The target is a Mov34/MPN/PAD-1 family protein from an unclassified Microbacterium.

Target sequence: MALKIRPRAVEAIAEVIRGGSGALETGGALFGSDSAEVIEHATTPGPKAIHGPANFSRDREHTEAESSRLYRLDRSRWIGEWHTHPATELIPSEVDLATYVRHLTDPELRFERFLALICSASAPIQVAAWRIRIVSGRVTVDSPRLEVIHPS

Starting minibinder sequence: MRRPRYLLIFRKGNKIEVFLIDEDPSPVRNLDDFDNLSAFLIGPDGKIRRIEDPRRFLRELERRRR

Predicted starting complex, target first:
């Protein structure tokens, strides 16, 4: 089944990428409806983010503030992350996958699945979507089609 | 208190198999089709640590379970 994303989230990601160097990873968090698998919002990395050529760490304080704001706005919850790969395939690295599984296994986070958008770091902007789940003790990794859906 | 868990990631091109196991390697399948194995420990503190020699690690788990 296709993963759905709002145009505003796509543009937010694109704007961050256009403003970046293209040589370093950037990224943010994804917020939206977990049950409907709709990405409503993508955050910026925040001023305290750490950007490396092969690693990225979000600004935790910035992301937490955005989480509170977006929940008040439309009840969106943390559902995933996005980041760029400047020089590599748009496939989650082993460290990315380990991080996603850690989130899925954290009882306080209560994810049913974790979503990741891996993006090119410069134009033309390409996006690969990934869905990570644990079903009956087994980790599944699939790459759904990403569909842009407009508000009604 | 959670038990430590291990994450095994097998990769060949675009094919990825991921196994989350405790100390029982029985669920691990399809090893012959994959060239790359990465292994991580997810500790009880929730921190992720890379295992430097994942094939030796897996062989040792299999030996201990036999």
């Amino acid at each position: 089944m296709a993963l759905k994303i709002r145009p505003r989230a796509v543009e937010a990601i694109a704007e961050v990428i256009r403003g970046g160097s293209g040589a370093l990873e950037t990224g943010g968090a994804l917020f939206g409806s977990d049950s409907a698998e709709v990405i409503e919002h993508a955050t910026t990395p925040g001023p305290k983010a750490i950007h490396g050529p092969a690693n990225f760490s979000r600004d935790r304080e910035h992301t937490e503030a955005e989480s509170s704001r977006l929940y008040r706005l439309d009840r969106s919850r943390w559902i995933g992350e996005w980041h760029t790969h400047p020089a590599t395939e748009l496939i989650p690295s082993e460290v990315d996958l380990a991080t996603y599984v850690r989130h899925l296994t954290d009882p306080e986070l209560r994810f049913e699945r974790f979503l990741a958008l891996i993006c090119s770091a410069s134009a033309p902007i390409q996006v690969a979507a990934w869905r990570i789940r644990i079903v009956s003790g087994r980790v599944t990794v699939d790459s759904p089609r990403l569909e842009v859906i407009h508000p009604s | 208190m959670r038990r430590p868990r291990y994450l095994l990631i097998f990769r060949k091109g675009n094919k990825i198999e991921v196994f989350l196991i405790d100390e029982d390697p029985s669920p691990v399948r399809n090893l012959d089709d994959f060239d790359n194995l990465s292994a991580f420990l997810i500790g009880p503190d929730g921190k992720i640590r890379r295992i430097e020699d994942p094939r030796r690690f897996l062989r040792e788990l299999e030996r201990r379970r036999r």

All structures and binding outcomes here are computed predictions, and none has been measured.

## Mutant 1

Problem: In the binder's first strand, L7 rests on target A98 and V101, and I9 on target E94 and L97. What do L7M and I9H do?

Solution: The mutant is predicted to bind more weakly, with no reliable pose. Flexible methionine or polar histidine may suit this largely nonpolar helix face poorly. The starting design remains the incumbent.

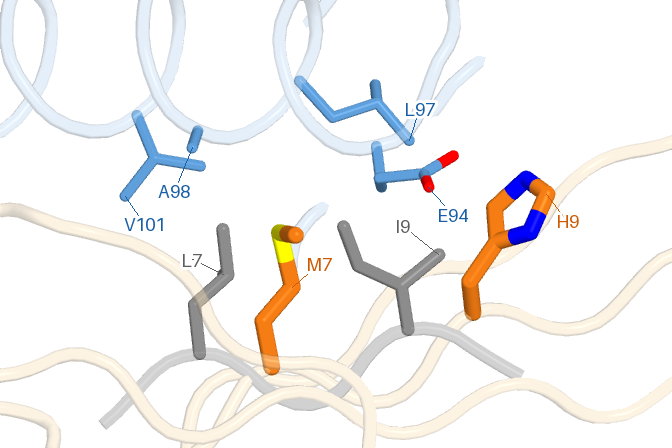
L7M and I9H near target E94, L97, A98 and V101, with old side chains gray, new ones orange and target residues blue. Each close-up shows one of several predicted models, with close polar atoms joined by dashes; some don't hold up in repeat predictions, and the text doesn't count them.

## Mutant 2

Problem: Binder L7 touches target A98 and V101, while third-strand F40 covers target E94, V95 and A98. How do L7F and F40Y fare?

Solution: Predicted binding is weaker, so both are dropped. No dependable pose emerges; perhaps the helix leaves too little room for the added ring or hydroxyl.

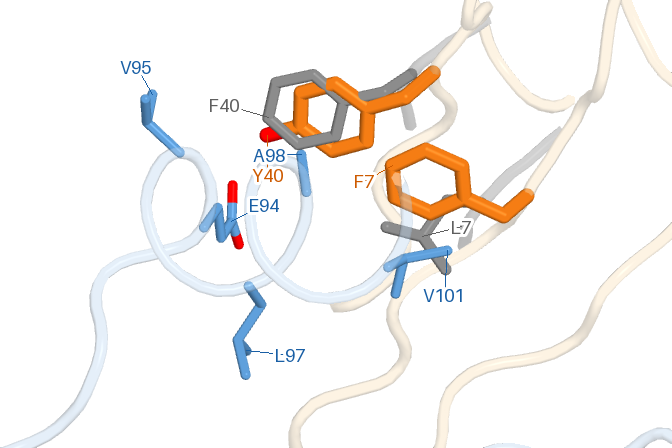
F40Y and L7F beside target E94, V95, L97, A98 and V101.

## Mutant 3

Problem: Second-strand V18 touches target V139, and loop residue P27 has no lasting contact. What follows from V18M and P27L?

Solution: This mutant is predicted to bind more tightly and becomes the incumbent. M18 reaches target L97, V139 and V141 and forms a backbone hydrogen bond with V139, while binder L20 forms another with target G137. L27 makes no steady contact. The longer methionine plausibly fills a hydrophobic pocket as the strands pair, though its effect is not isolated.

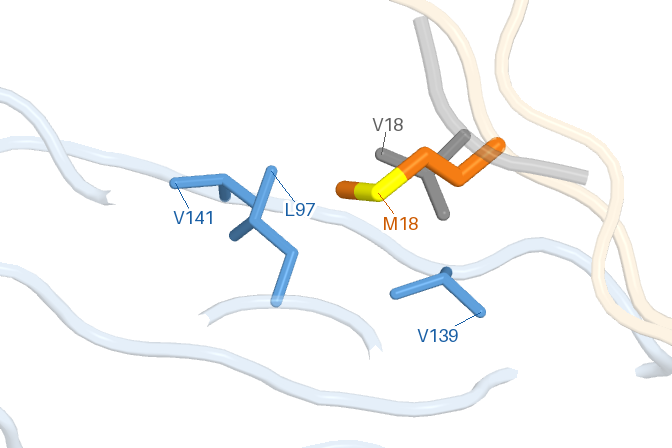
V18M with target L97, V139 and V141.

## Mutant 4

Problem: Second-strand E17 forms a salt bridge with target R138, whereas fourth-strand K47 has no stable partner. What about E17D with K47E?

Solution: Tighter binding is predicted, and both mutations are kept. Neither new residue holds a target contact, and M18 loses its backbone bond, although binder I9 picks up target L97 and binder R11 reaches target I91 and P92. These mixed changes do not explain the gain.

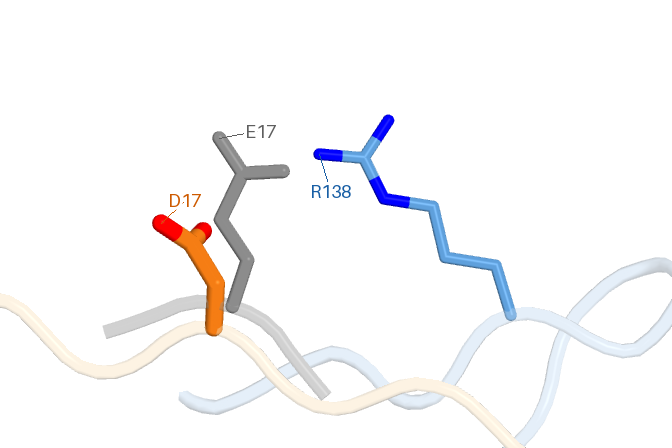
E17D near target R138.

## Mutant 5

Problem: Neither loop residue E23 nor third-strand N36 steadily touches the target. Do E23R and N36S matter?

Solution: The pair is predicted to bind more weakly, and the incumbent stays. Both positions remain out of contact. Binder R11 loses target I91 and P92, and binder L20 loses target V139, while M18 regains its backbone bond, so any effect is probably indirect.

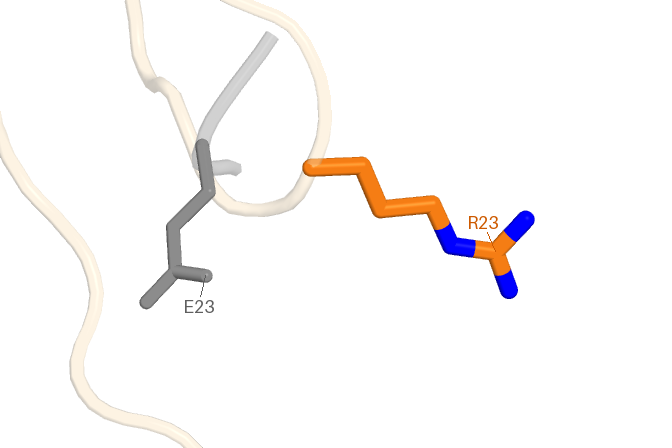
E23R, with no target residue close enough to draw.

## Mutant 6

Problem: Third-strand N36 and L41 both lack steady target contacts. What happens with N36S and L41E?

Solution: The model predicts much tighter binding, making this the incumbent. Neither new side chain engages the target, but binder D17 now bridges to target R138, M18 recovers its backbone bond to target V139, and L27 meets target G137. Some contacts elsewhere lapse. The second strand may sit better, though neither mutation is tested alone.

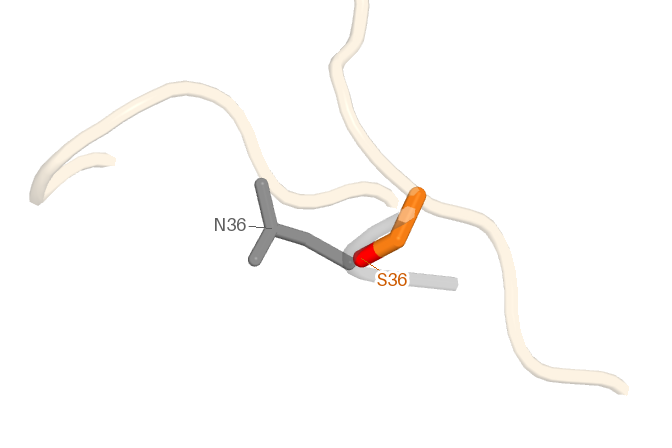
N36S, with no target residue within drawing distance.

## Mutant 7

Problem: Second-strand F19 lies against target R138, and loop residue L27 against target G137. What do F19I and L27F bring?

Solution: The mutant is expected to bind far more weakly and is discarded. I19 only grazes target G137 and R138, and F27 scarcely reaches R138. A flat phenyl ring at 19 may support the arginine better than branched isoleucine, but the loop mutation could also contribute.

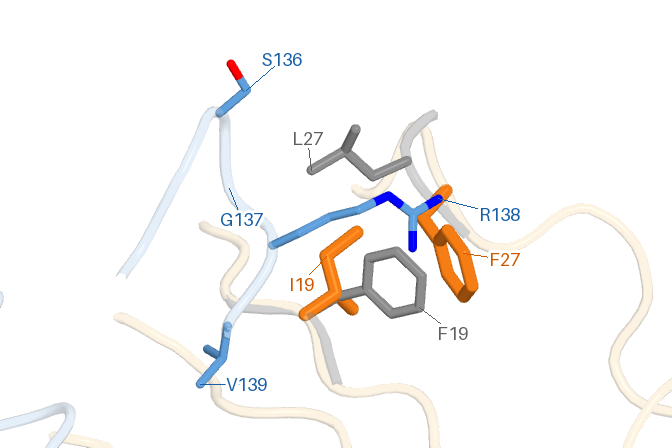
F19I and L27F near target S136, G137, R138 and V139.

## Mutant 8

Problem: Binder I9 contacts target E94, and third-strand I42 sits on target V101 and R102. How do I9V and I42T compare?

Solution: Predicted binding becomes much weaker, without a trustworthy pose. Both side chains shrink and threonine adds polarity, probably reducing nonpolar cover over the helix. The incumbent holds.

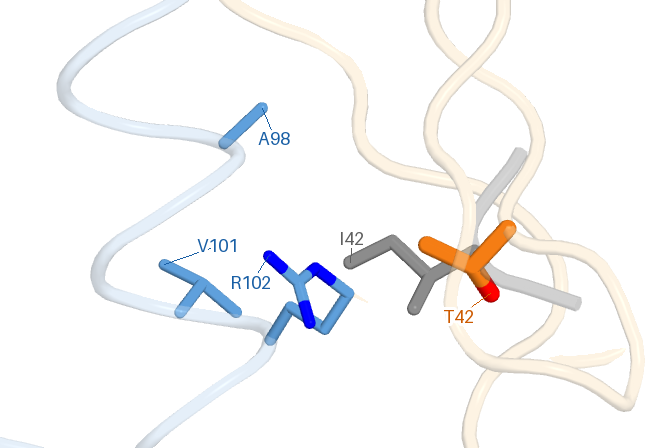
I42T beside target A98, V101 and R102.

## Mutant 9

Problem: Binder F40 covers target E94, V95 and A98, and I42 touches target V101 and R102. What comes of F40Y with I42E?

Solution: Far weaker binding is predicted, and neither is retained. The model cannot place this binder with confidence. Glutamate might pair with R102, but burying a charge against V101, or a hydroxyl near V95, is likely to be costly.

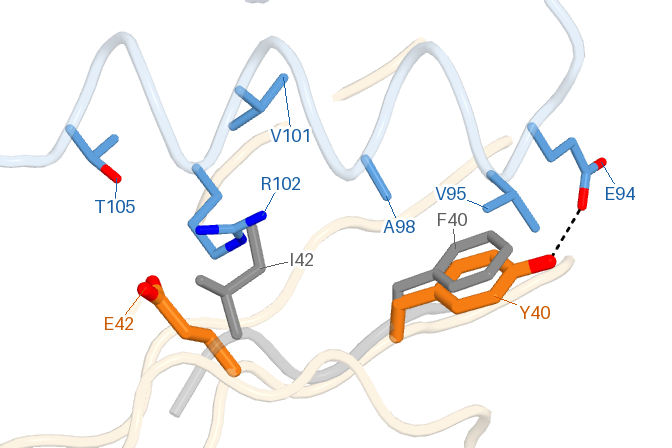
F40Y and I42E with target E94, V95, A98, V101, R102 and T105.

## Mutant 10

Problem: Binder F40 spans target E94, V95 and A98, while E47 has no steady contact. What is the effect of F40I and E47R?

Solution: This pair is predicted to bind much more weakly and is set aside. I40 keeps target E94 and A98 but misses V95, and binder R11 loses its salt bridge to E94. R47 finds no partner. Isoleucine's branching close to the backbone may fit poorly, although the charge reversal could matter too.

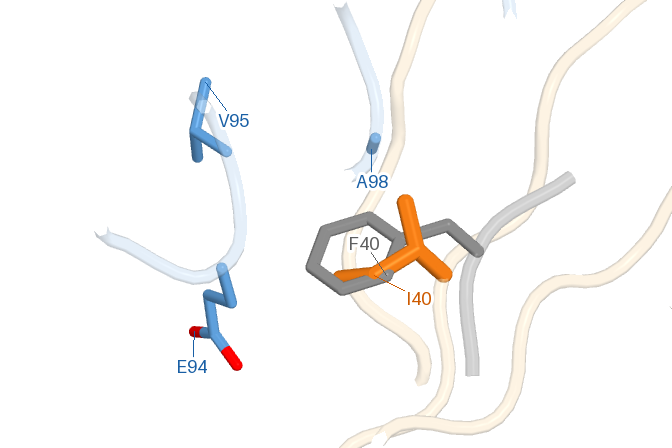
F40I against target E94, V95 and A98.

## Mutant 11

Problem: Loop residue R2 has no steady contact, while L7 now touches target L97, A98 and V101. Where do R2H and L7M lead?

Solution: They lead to much weaker predicted binding and no credible pose, so the incumbent stands. L7M has now appeared in two weaker mutants, suggesting, without proving, that leucine's shape matters here.

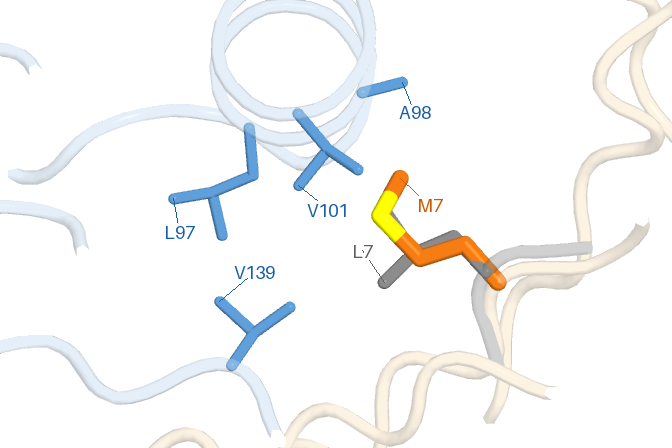
L7M among target L97, A98, V101 and V139.

## Mutant 12

Problem: Binder F19 rests on target R138, and fourth-strand R50 forms a salt bridge with target E94. What changes with F19H and R50K?

Solution: The mutant is predicted to bind far more weakly and is not kept. H19 still touches R138, but K50 loses the bridge and binder L27 leaves target G137. Lysine may lack the reach and geometry of arginine, and histidine offers less nonpolar surface than phenylalanine.

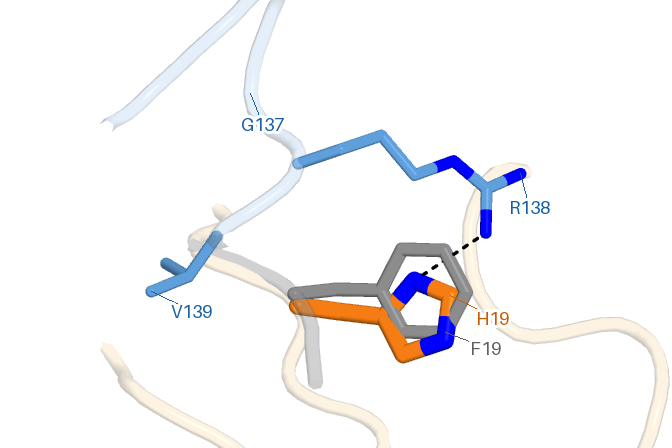
F19H near target G137, R138 and V139.

## Mutant 13

Problem: Binder L7 contacts target L97, A98 and V101, and first-strand R11 pairs with the charge of target E94. What do L7Y and R11N do?

Solution: Binding is computed to be much weaker, leaving the incumbent in place. No pose is reliable. Tyrosine may crowd the helix, and short, neutral asparagine cannot form the salt bridge.

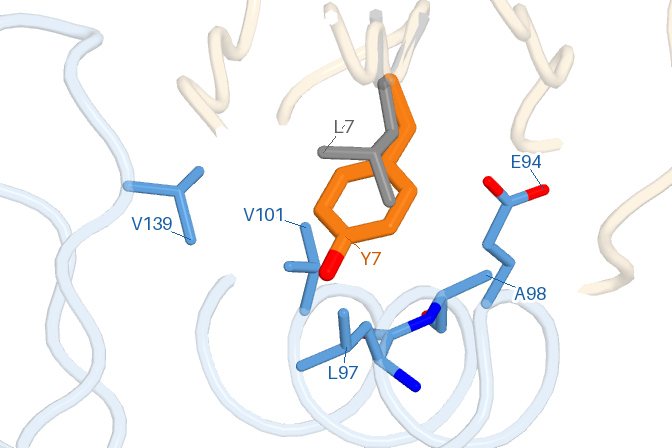
L7Y, laid onto the earlier design's pose, with target E94, L97, A98, V101 and V139.

## Mutant 14

Problem: Second-strand L20 touches target V101 and bonds through its backbone to target G137, while third-strand S38 hydrogen-bonds to target E94. How do L20W and S38N fare?

Solution: The prediction is far weaker binding with no settled pose, and both are dropped. Bulky tryptophan could push the paired strands apart, and asparagine may not reproduce serine's hydrogen bond.

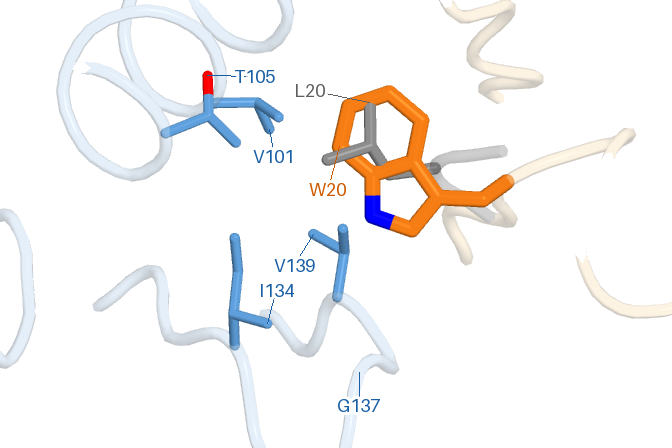
L20W near target V101, T105, I134, G137 and V139.

## Mutant 15

Problem: Second-strand I16 has no steady contact, and F40 covers target E94, V95 and A98. What results from I16M and F40L?

Solution: The mutant is predicted to bind more tightly and takes over as incumbent. L40 keeps all three contacts, M16 makes none, and binder I48 loses target R102. Leucine reaches V95, unlike isoleucine, and lacks tyrosine's hydroxyl, so it may fit this patch well. M16 could still contribute indirectly.

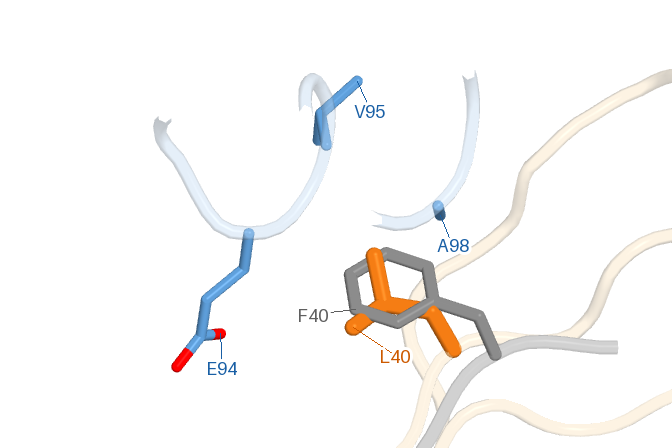
F40L against target E94, V95 and A98.

## Mutant 16

Problem: Binder R2 now hydrogen-bonds to the backbone of target T105 and touches target P107, while S38 bonds to target E94. What about R2Y and S38H?

Solution: Weaker binding is predicted, so the incumbent stays. Y2 has no steady contact, and H38 touches E94 without the hydrogen bond. Binder L7 and I48 also lose target V101 and T99, respectively. The missing hydrogen bonds may account for the decline.

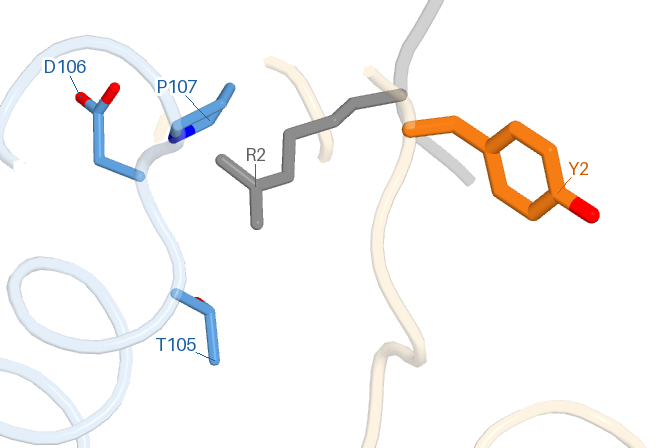
R2Y near target T105, D106 and P107.

## The best design

Mutant 15 is the best overall and is predicted to bind far more tightly than the start. It carries I16M, E17D, V18M, P27L, N36S, F40L, L41E and K47E.

Final sequence: MRRPRYLLIFRKGNKMDMFLIDEDPSLVRNLDDFDSLSALEIGPDGEIRRIEDPRRFLRELERRRR

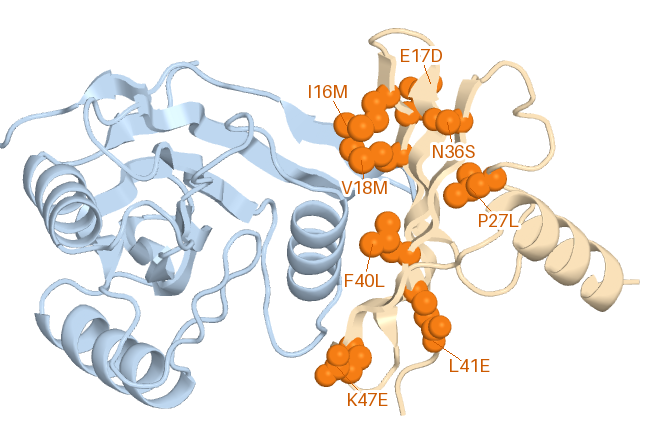
The whole final complex, with the target pale blue, the binder pale orange and side chains differing from the start as orange spheres.

## What the target wants

The predictions favor nonpolar side chains over the target helix from E94 to R102: leucine at binder positions 7 and 40, and isoleucine at 9, 42 and 48. They also favor a binder strand paired with target G137 and V139, with M18 reaching L97, V139 and V141, L20 covering V101, and D17 and F19 attending R138. Target E94 is best served by binder R11, R50 and the small hydrogen-bonding S38, while binder R2 and G46 bond to target T105 and R102.

Because the mutations come in pairs, the cautions are inferences. The predictions disfavor methionine or aromatic rings at binder position 7, histidine or valine at 9, tryptophan at 20, tyrosine or isoleucine at 40, polar residues at 42, and replacing F19 or the partners of target E94.